The target was the bacterial endoribonuclease YbeY.

Target sequence: MVSTPVLRKKTEQILNALGCNHHEISIVIMDDLQIKELNHSFRGIDRPTNVLSFPMQEGEFSDITPGLLGDVVISAQTAAREAQEAGITLDERMSQLLIHGILHLVGFDHETSKADADDMETKSCELLRLVEPNPDLAAF

Starting binder sequence: SNYYYFRIFLGRVKIIPQDDPDFSYPLKGYKKIDSYEEAAEFNLEIMKEKDPDSPEYKRAQEILKKVREKLAQ

All structures here were computed, and every gain, loss or tie is a prediction rather than a measurement.

## Design 1: F9I/Q18Y

Under F9I/Q18Y, interaction with the target was predicted to be about the same as for the starting binder, which served as the reference.

Both changes lay in binder loops. F9 had rested on target S26, whereas I9 lay against target E24 and I25. Q18 had hydrogen-bonded to target D31, and Y18 traded that bond for packing on target I29 and M30, keeping the backbone hydrogen bond to I29. The new contacts may simply have offset the old. Neither change was kept.

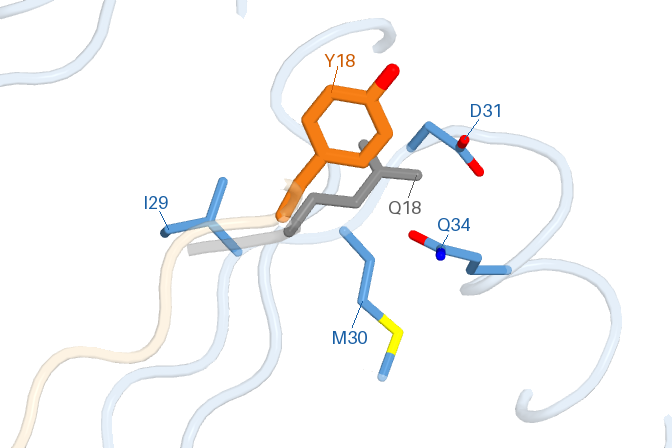
Q18Y beside target I29, M30, D31 and Q34, with the old side chain in gray, the new one in orange and target residues in blue. Dashes in these pictures mark polar contacts in a single prediction; the text goes by what most predictions agree on, which may be fewer bonds.

## Design 2: Q18A

Q18A came out as a non-event for predicted binding.

Alanine could not hydrogen-bond to target D31, but its methyl group touched target M30 and the backbone bond to target I29 survived. This suggested that the glutamine's bond to D31 was dispensable, as polar contacts that compete with water often are. The reference stood.

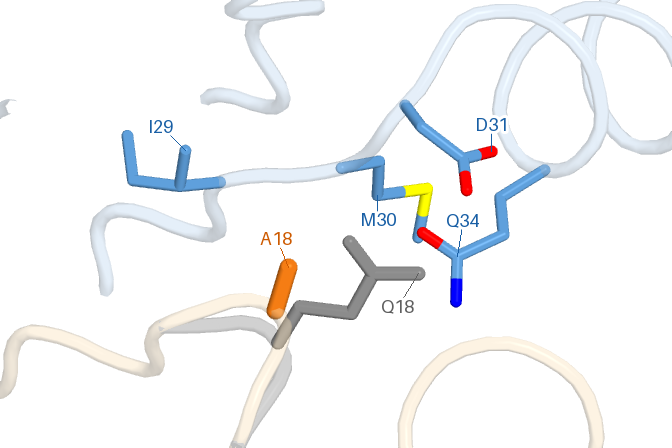
Q18A with target I29, M30, D31 and Q34.

## Design 3: Y36K

Swapping in Y36K left a weaker predicted binder.

Y36, in the binder's second helix, had laid its ring on target F61 and hydrogen-bonded to target T65. The lysine variant could not be placed on the target with confidence, so its contacts were unknown. A flexible, charged chain was plausibly a poor substitute for a ring against phenylalanine. Y36 stayed.

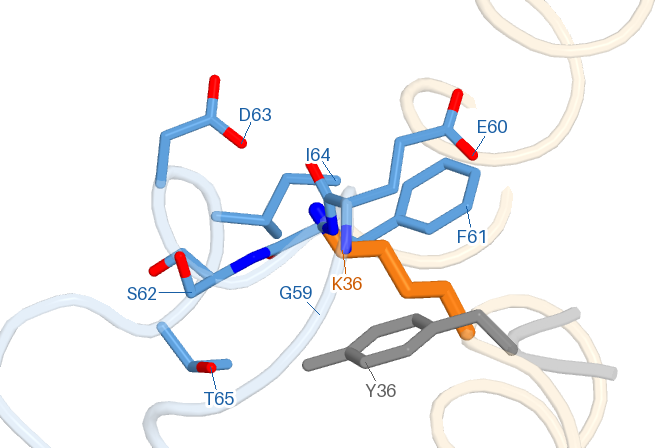
Y36K, laid onto the earlier design's pose, with target G59 through T65.

## Design 4: R12I/L27V

With R12I/L27V, the verdict was that the design was expected to bind worse.

The binder's loop residue R12 had hydrogen-bonded to target N16 and the backbone of target C20 and N21, while its own backbone paired with target I25. L27, in the binder's first helix, had packed against target M30 and L38. No reliable pose emerged for the variant. Isoleucine lacks arginine's side-chain hydrogen-bond donors, and valine is shorter than leucine and less suited to a helix, so either could have been responsible. Both were dropped.

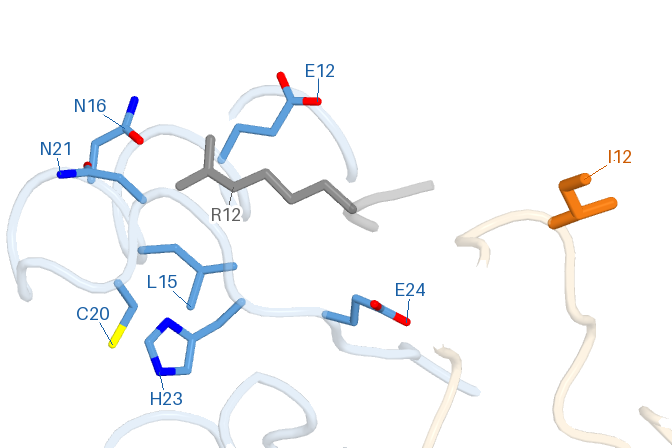
R12I, laid onto the earlier design's pose, with target E12, L15, N16, C20, N21, H23 and E24.

## Design 5: Q18N

Set against the reference, Q18N outperformed it by a wide margin in predicted binding.

N18, just past the binder's strand, kept the backbone bond to target I29 but lost the side-chain bond to target D31. Binder L27 also came away from target L38. These contacts did not explain the gain. Since tyrosine and alanine had brought no benefit here, something particular to asparagine, perhaps its ease in adopting turn conformations, may have mattered. This design became the reference.

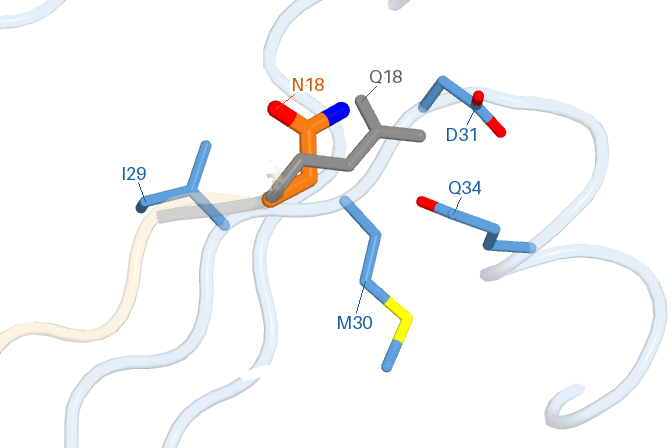
Q18N with target I29, M30, D31 and Q34.

## Design 6: F9Y

Under F9Y, the modelled interaction was strongly disfavoured.

In the new reference, binder F9 only grazed target E24 and S26. Y9 packed on S26, and binder L27 regained target L38. Contacts were therefore added while the prediction fell, and nothing in them accounted for the cost of the extra hydroxyl. The change was not kept.

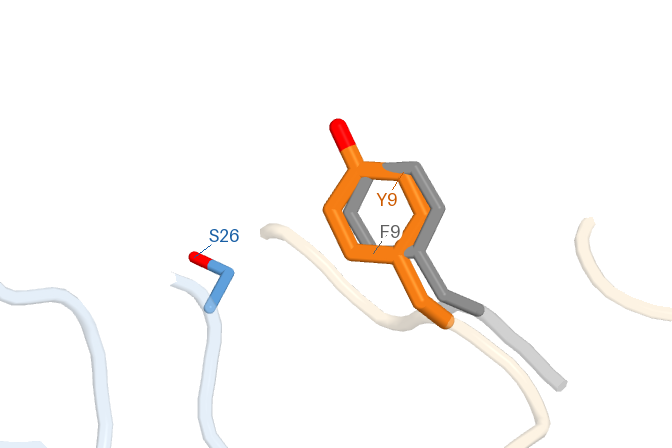
F9Y with target S26.

## Design 7: Y3W/I63A

Y3W/I63A amounted to a large loss for predicted binding.

Y3, in the binder's N-terminal loop, had made no lasting contact with the target, while I63 in its third helix had packed on target T65. The variant's position on the target was uncertain. Alanine may have left a gap over T65, or the bulky tryptophan may have disturbed the loop, and the pairing could not distinguish the two. The reference stood.

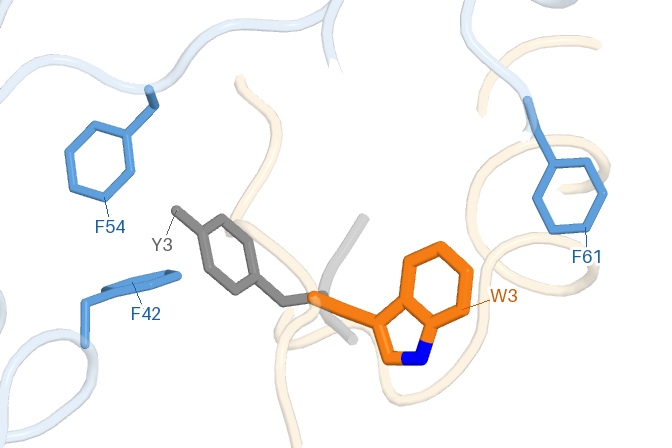
Y3W with target F42, F54 and F61.

## Design 8: K31L/Y36L

Introducing K31L/Y36L gave a much weaker predicted binder.

The binder's loop residue K31 had only brushed target F42, whereas Y36 had packed on target F61 and bonded to target T65. The variant yielded no trustworthy pose. Together with Y36K, this hinted that position 36 needed tyrosine's ring or hydroxyl, both absent from leucine, although K31L could have shared the blame. Neither was retained.

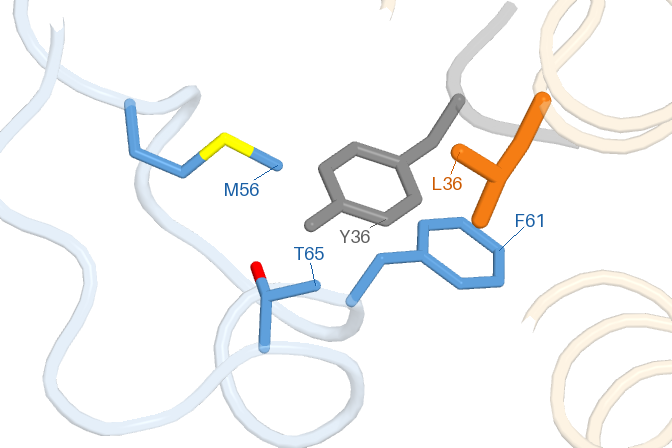
Y36L with target M56, F61 and T65.

## Design 9: F9Y/P26F

As for F9Y/P26F, it was predicted to bind the target far better.

P26, in the binder's first helix, had scarcely reached target V28. F26 packed on both S26 and V28 of the target's strand. Binder Y9 lightly touched target E24 and L68, where F9 had grazed E24 and S26. Elsewhere, binder Y5 gained a hydrogen bond to the backbone of target P55, and binder R12 stopped packing on target N21.

F9Y alone had done badly on this same reference, so the gain pointed to P26F, either by itself or in concert with Y9. Its ring probably covered strand surface that proline was too small to reach. Both changes entered the new reference.

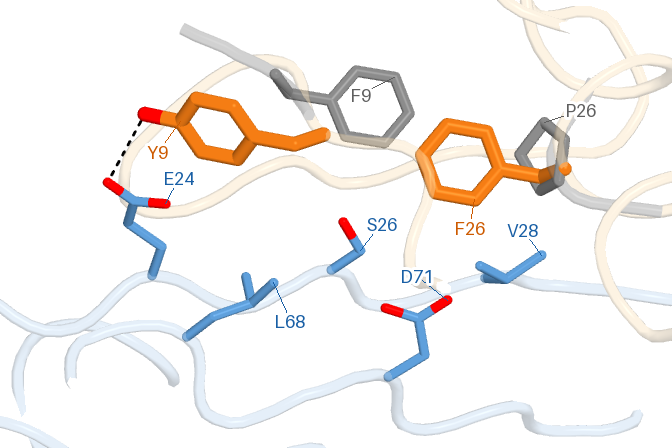
F9Y and P26F with target E24, S26, V28, L68 and D71.

## Design 10: K14Y/F23N

The pair K14Y/F23N fell far short of the reference in predicted binding.

Position 14, in the binder's strand, kept its backbone bonds to target I25 and I27. In the first helix, F23 had covered target V28, M30 and Q34, whereas N23 only hydrogen-bonded to Q34. Binder Y9 gained a bond to target D71 and binder L27 met target Q34, while binder Y5 lost its bond to target P55. Uncovering the nonpolar V28 and M30 seemed the likeliest cost, though K14Y was not tested separately. Both were discarded.

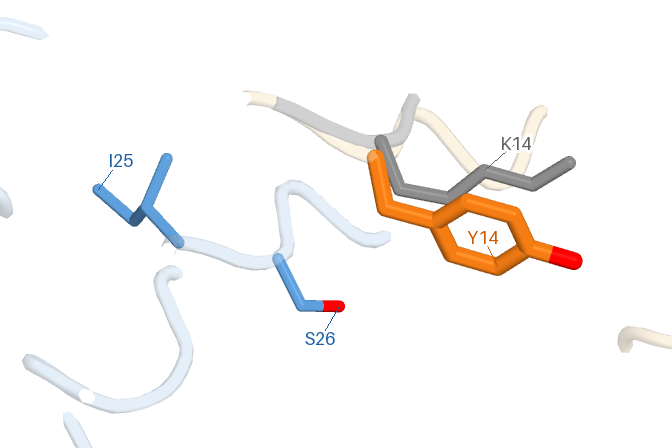
K14Y with target I25 and S26.

## Design 11: K32T/K70Y

With K32T/K70Y in place, the computed interaction was disfavoured.

The binder's loop residue K32 had packed on target F42 and bonded to the backbone of target S41, and T32 held neither contact. K70, in the third helix, had formed a salt bridge with target D63, bonded to the backbone of target E60 and packed on target F61 and I64. Y70 contacted E60 and F61 but lost D63 and I64.

Binder K31 gained a salt bridge to target E37 and binder R12 returned to target N21, while binder Y5 lost target F54 and P55 and binder R7 stopped packing on target D71. Losing either lysine's reach and charge could have mattered. The reference stood.

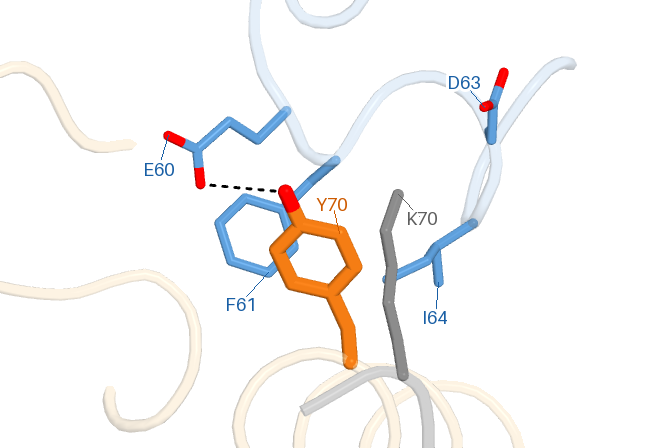
K70Y with target E60, F61, D63 and I64.

## Design 12: Y5A/K70R

Y5A/K70R proved neither a gain nor a loss for predicted binding.

The binder's loop residue Y5 had packed on target F54, P55 and M56 and bonded to the P55 backbone, while A5 made no stable contact. R70 kept the salt bridge to target D63 and the packing on target F61, but lost target E60 and I64. Binder R12 again touched target N21. Apparently the ring at 5 was dispensable and arginine could stand in for lysine, unless opposite effects had cancelled. Neither was carried forward.

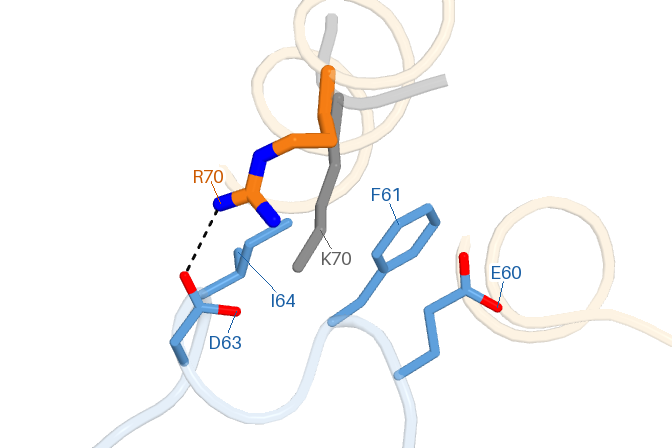
K70R with target E60, F61, D63 and I64.

## Design 13: Y5E/K70W

Substituting Y5E/K70W produced a much weaker binder in the prediction.

Binder E5 still touched target F54, but lost P55 and M56 and brought a negative charge close to target D71. Binder W70 packed on target E60 and I64, giving up F61 and the salt bridge to D63. Binder L71 also lost target F61, while binder Y36 gained target E60 and binder R12 gained target N21. Compared with the tolerated Y5A/K70R, this pair added an acid and removed a positive charge beside acidic target residues, a plausible reason for the drop. Both were dropped.

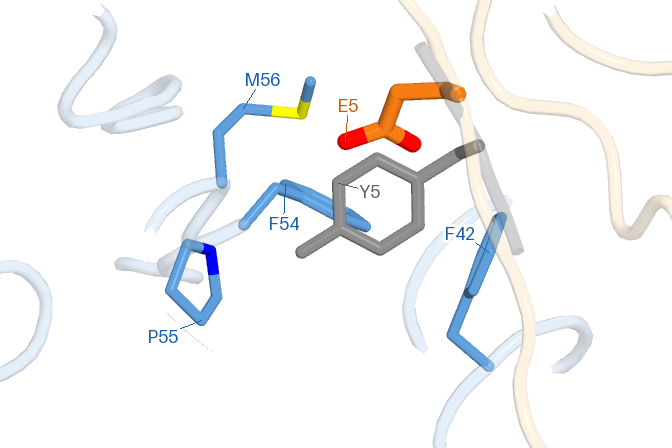
Y5E with target F42, F54, P55 and M56.

## Design 14: Y5F/Y9P

The result for Y5F/Y9P was that it was expected to bind better.

Lacking the hydroxyl, binder F5 made no bond to target P55 and packed on target F54, M56, G70 and D71. Binder P9 settled against target E24 and L68, which Y9 had only skimmed. Binder V67 gained packing on target F61, and binder K32 lost its bond to target S41. Phenylalanine may have fitted this largely nonpolar patch better, and proline may have stiffened the loop, but neither was isolated. Both passed into the new reference.

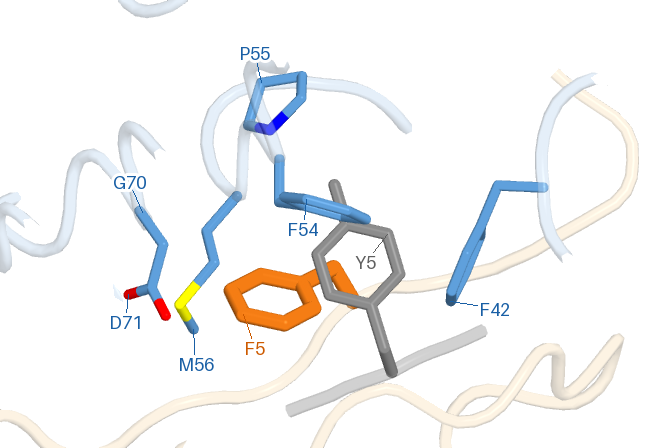
Y5F with target F42, F54, P55, M56, G70 and D71.

## Design 15: K32L

Measured by predicted binding against the reference, K32L underperformed it.

Leucine at this binder loop position packed on target F42 just as lysine had, so the contacts offered no explanation. As in the design containing K32T, a positive charge had been removed, which might have mattered against this acidic target. K32 stayed.

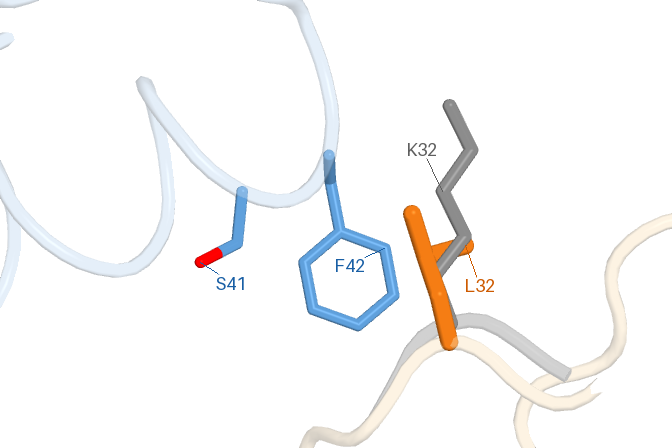
K32L with target S41 and F42.

## Design 16: K31V

Under K31V, interaction with the target was predicted to be disfavoured.

Lysine and valine alike made only glancing contact with target F42, leaving the decline unexplained by contacts. The design containing K31L had also fared worse, so this binder loop position perhaps preferred a charged, water-facing side chain. The change was not kept.

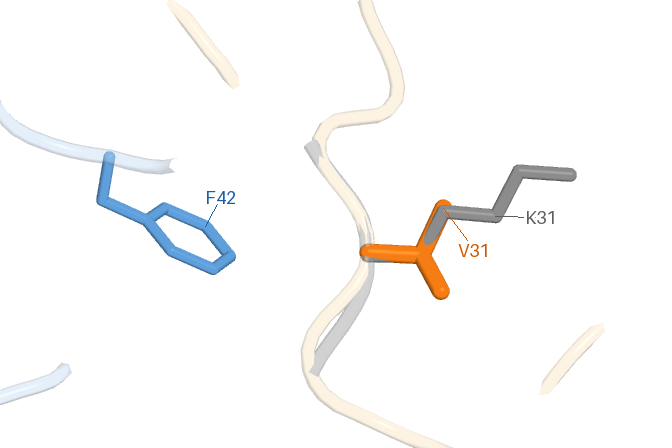
K31V with target F42.

## What the target favoured

The best design overall was design 14, which carried Y5F/F9P/Q18N/P26F. It was predicted to bind far better than the starting binder, with a confidently modelled interface.

Final binder sequence: SNYYFFRIPLGRVKIIPNDDPDFSYFLKGYKKIDSYEEAAEFNLEIMKEKDPDSPEYKRAQEILKKVREKLAQ

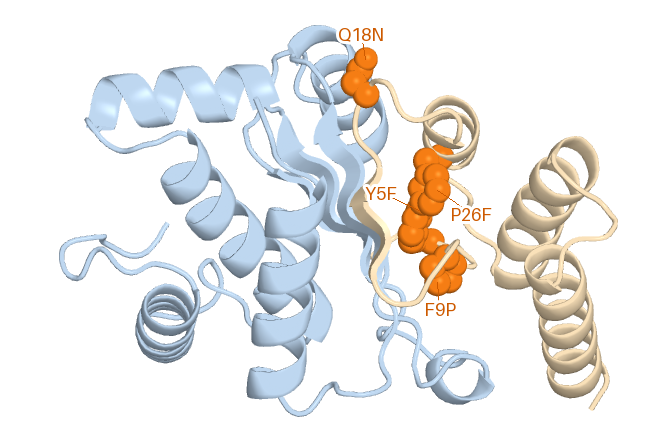
The final complex, with the target in pale blue, the binder in pale orange and side chains that differ from the start as orange spheres.

The predictions favoured a binder built on backbone pairing, with binder R12, K14, I16 and N18 bonded along target I25, I27 and I29. Nonpolar V13 and I15, never varied, packed against the target helix around R8. Binder R12 also reached the backbone of target C20, N21 and H23, a job suited to a long hydrogen-bond donor. Asparagine was the preferred residue at binder position 18, and in the final model it also bonded to target Q34.

Around that strand, the predictions favoured aromatic cover: binder F23 and F26 over target V28 and its neighbours, and Y36 on target F61. The untested binder Y30 lay among target M30, L38, F42, F54 and V73 and bonded to D71. In the N-terminal loop, F5 and P9 were favoured as a pair. Binder I63, K66, V67 and L71 lined the target loop from F61 to T65.

Positive side chains faced the target's acids, with binder R7 at D71, R59 at E24 and K70 at D63, where arginine also appeared acceptable. The predictions argued against lysine at binder position 36, nonpolar replacements for binder K31 or K32, and F9Y on its own. Less certainly, because these came in paired changes, they argued against an acid at 5, an aromatic at 70, and smaller side chains at 12, 23, 27, 36 or 63.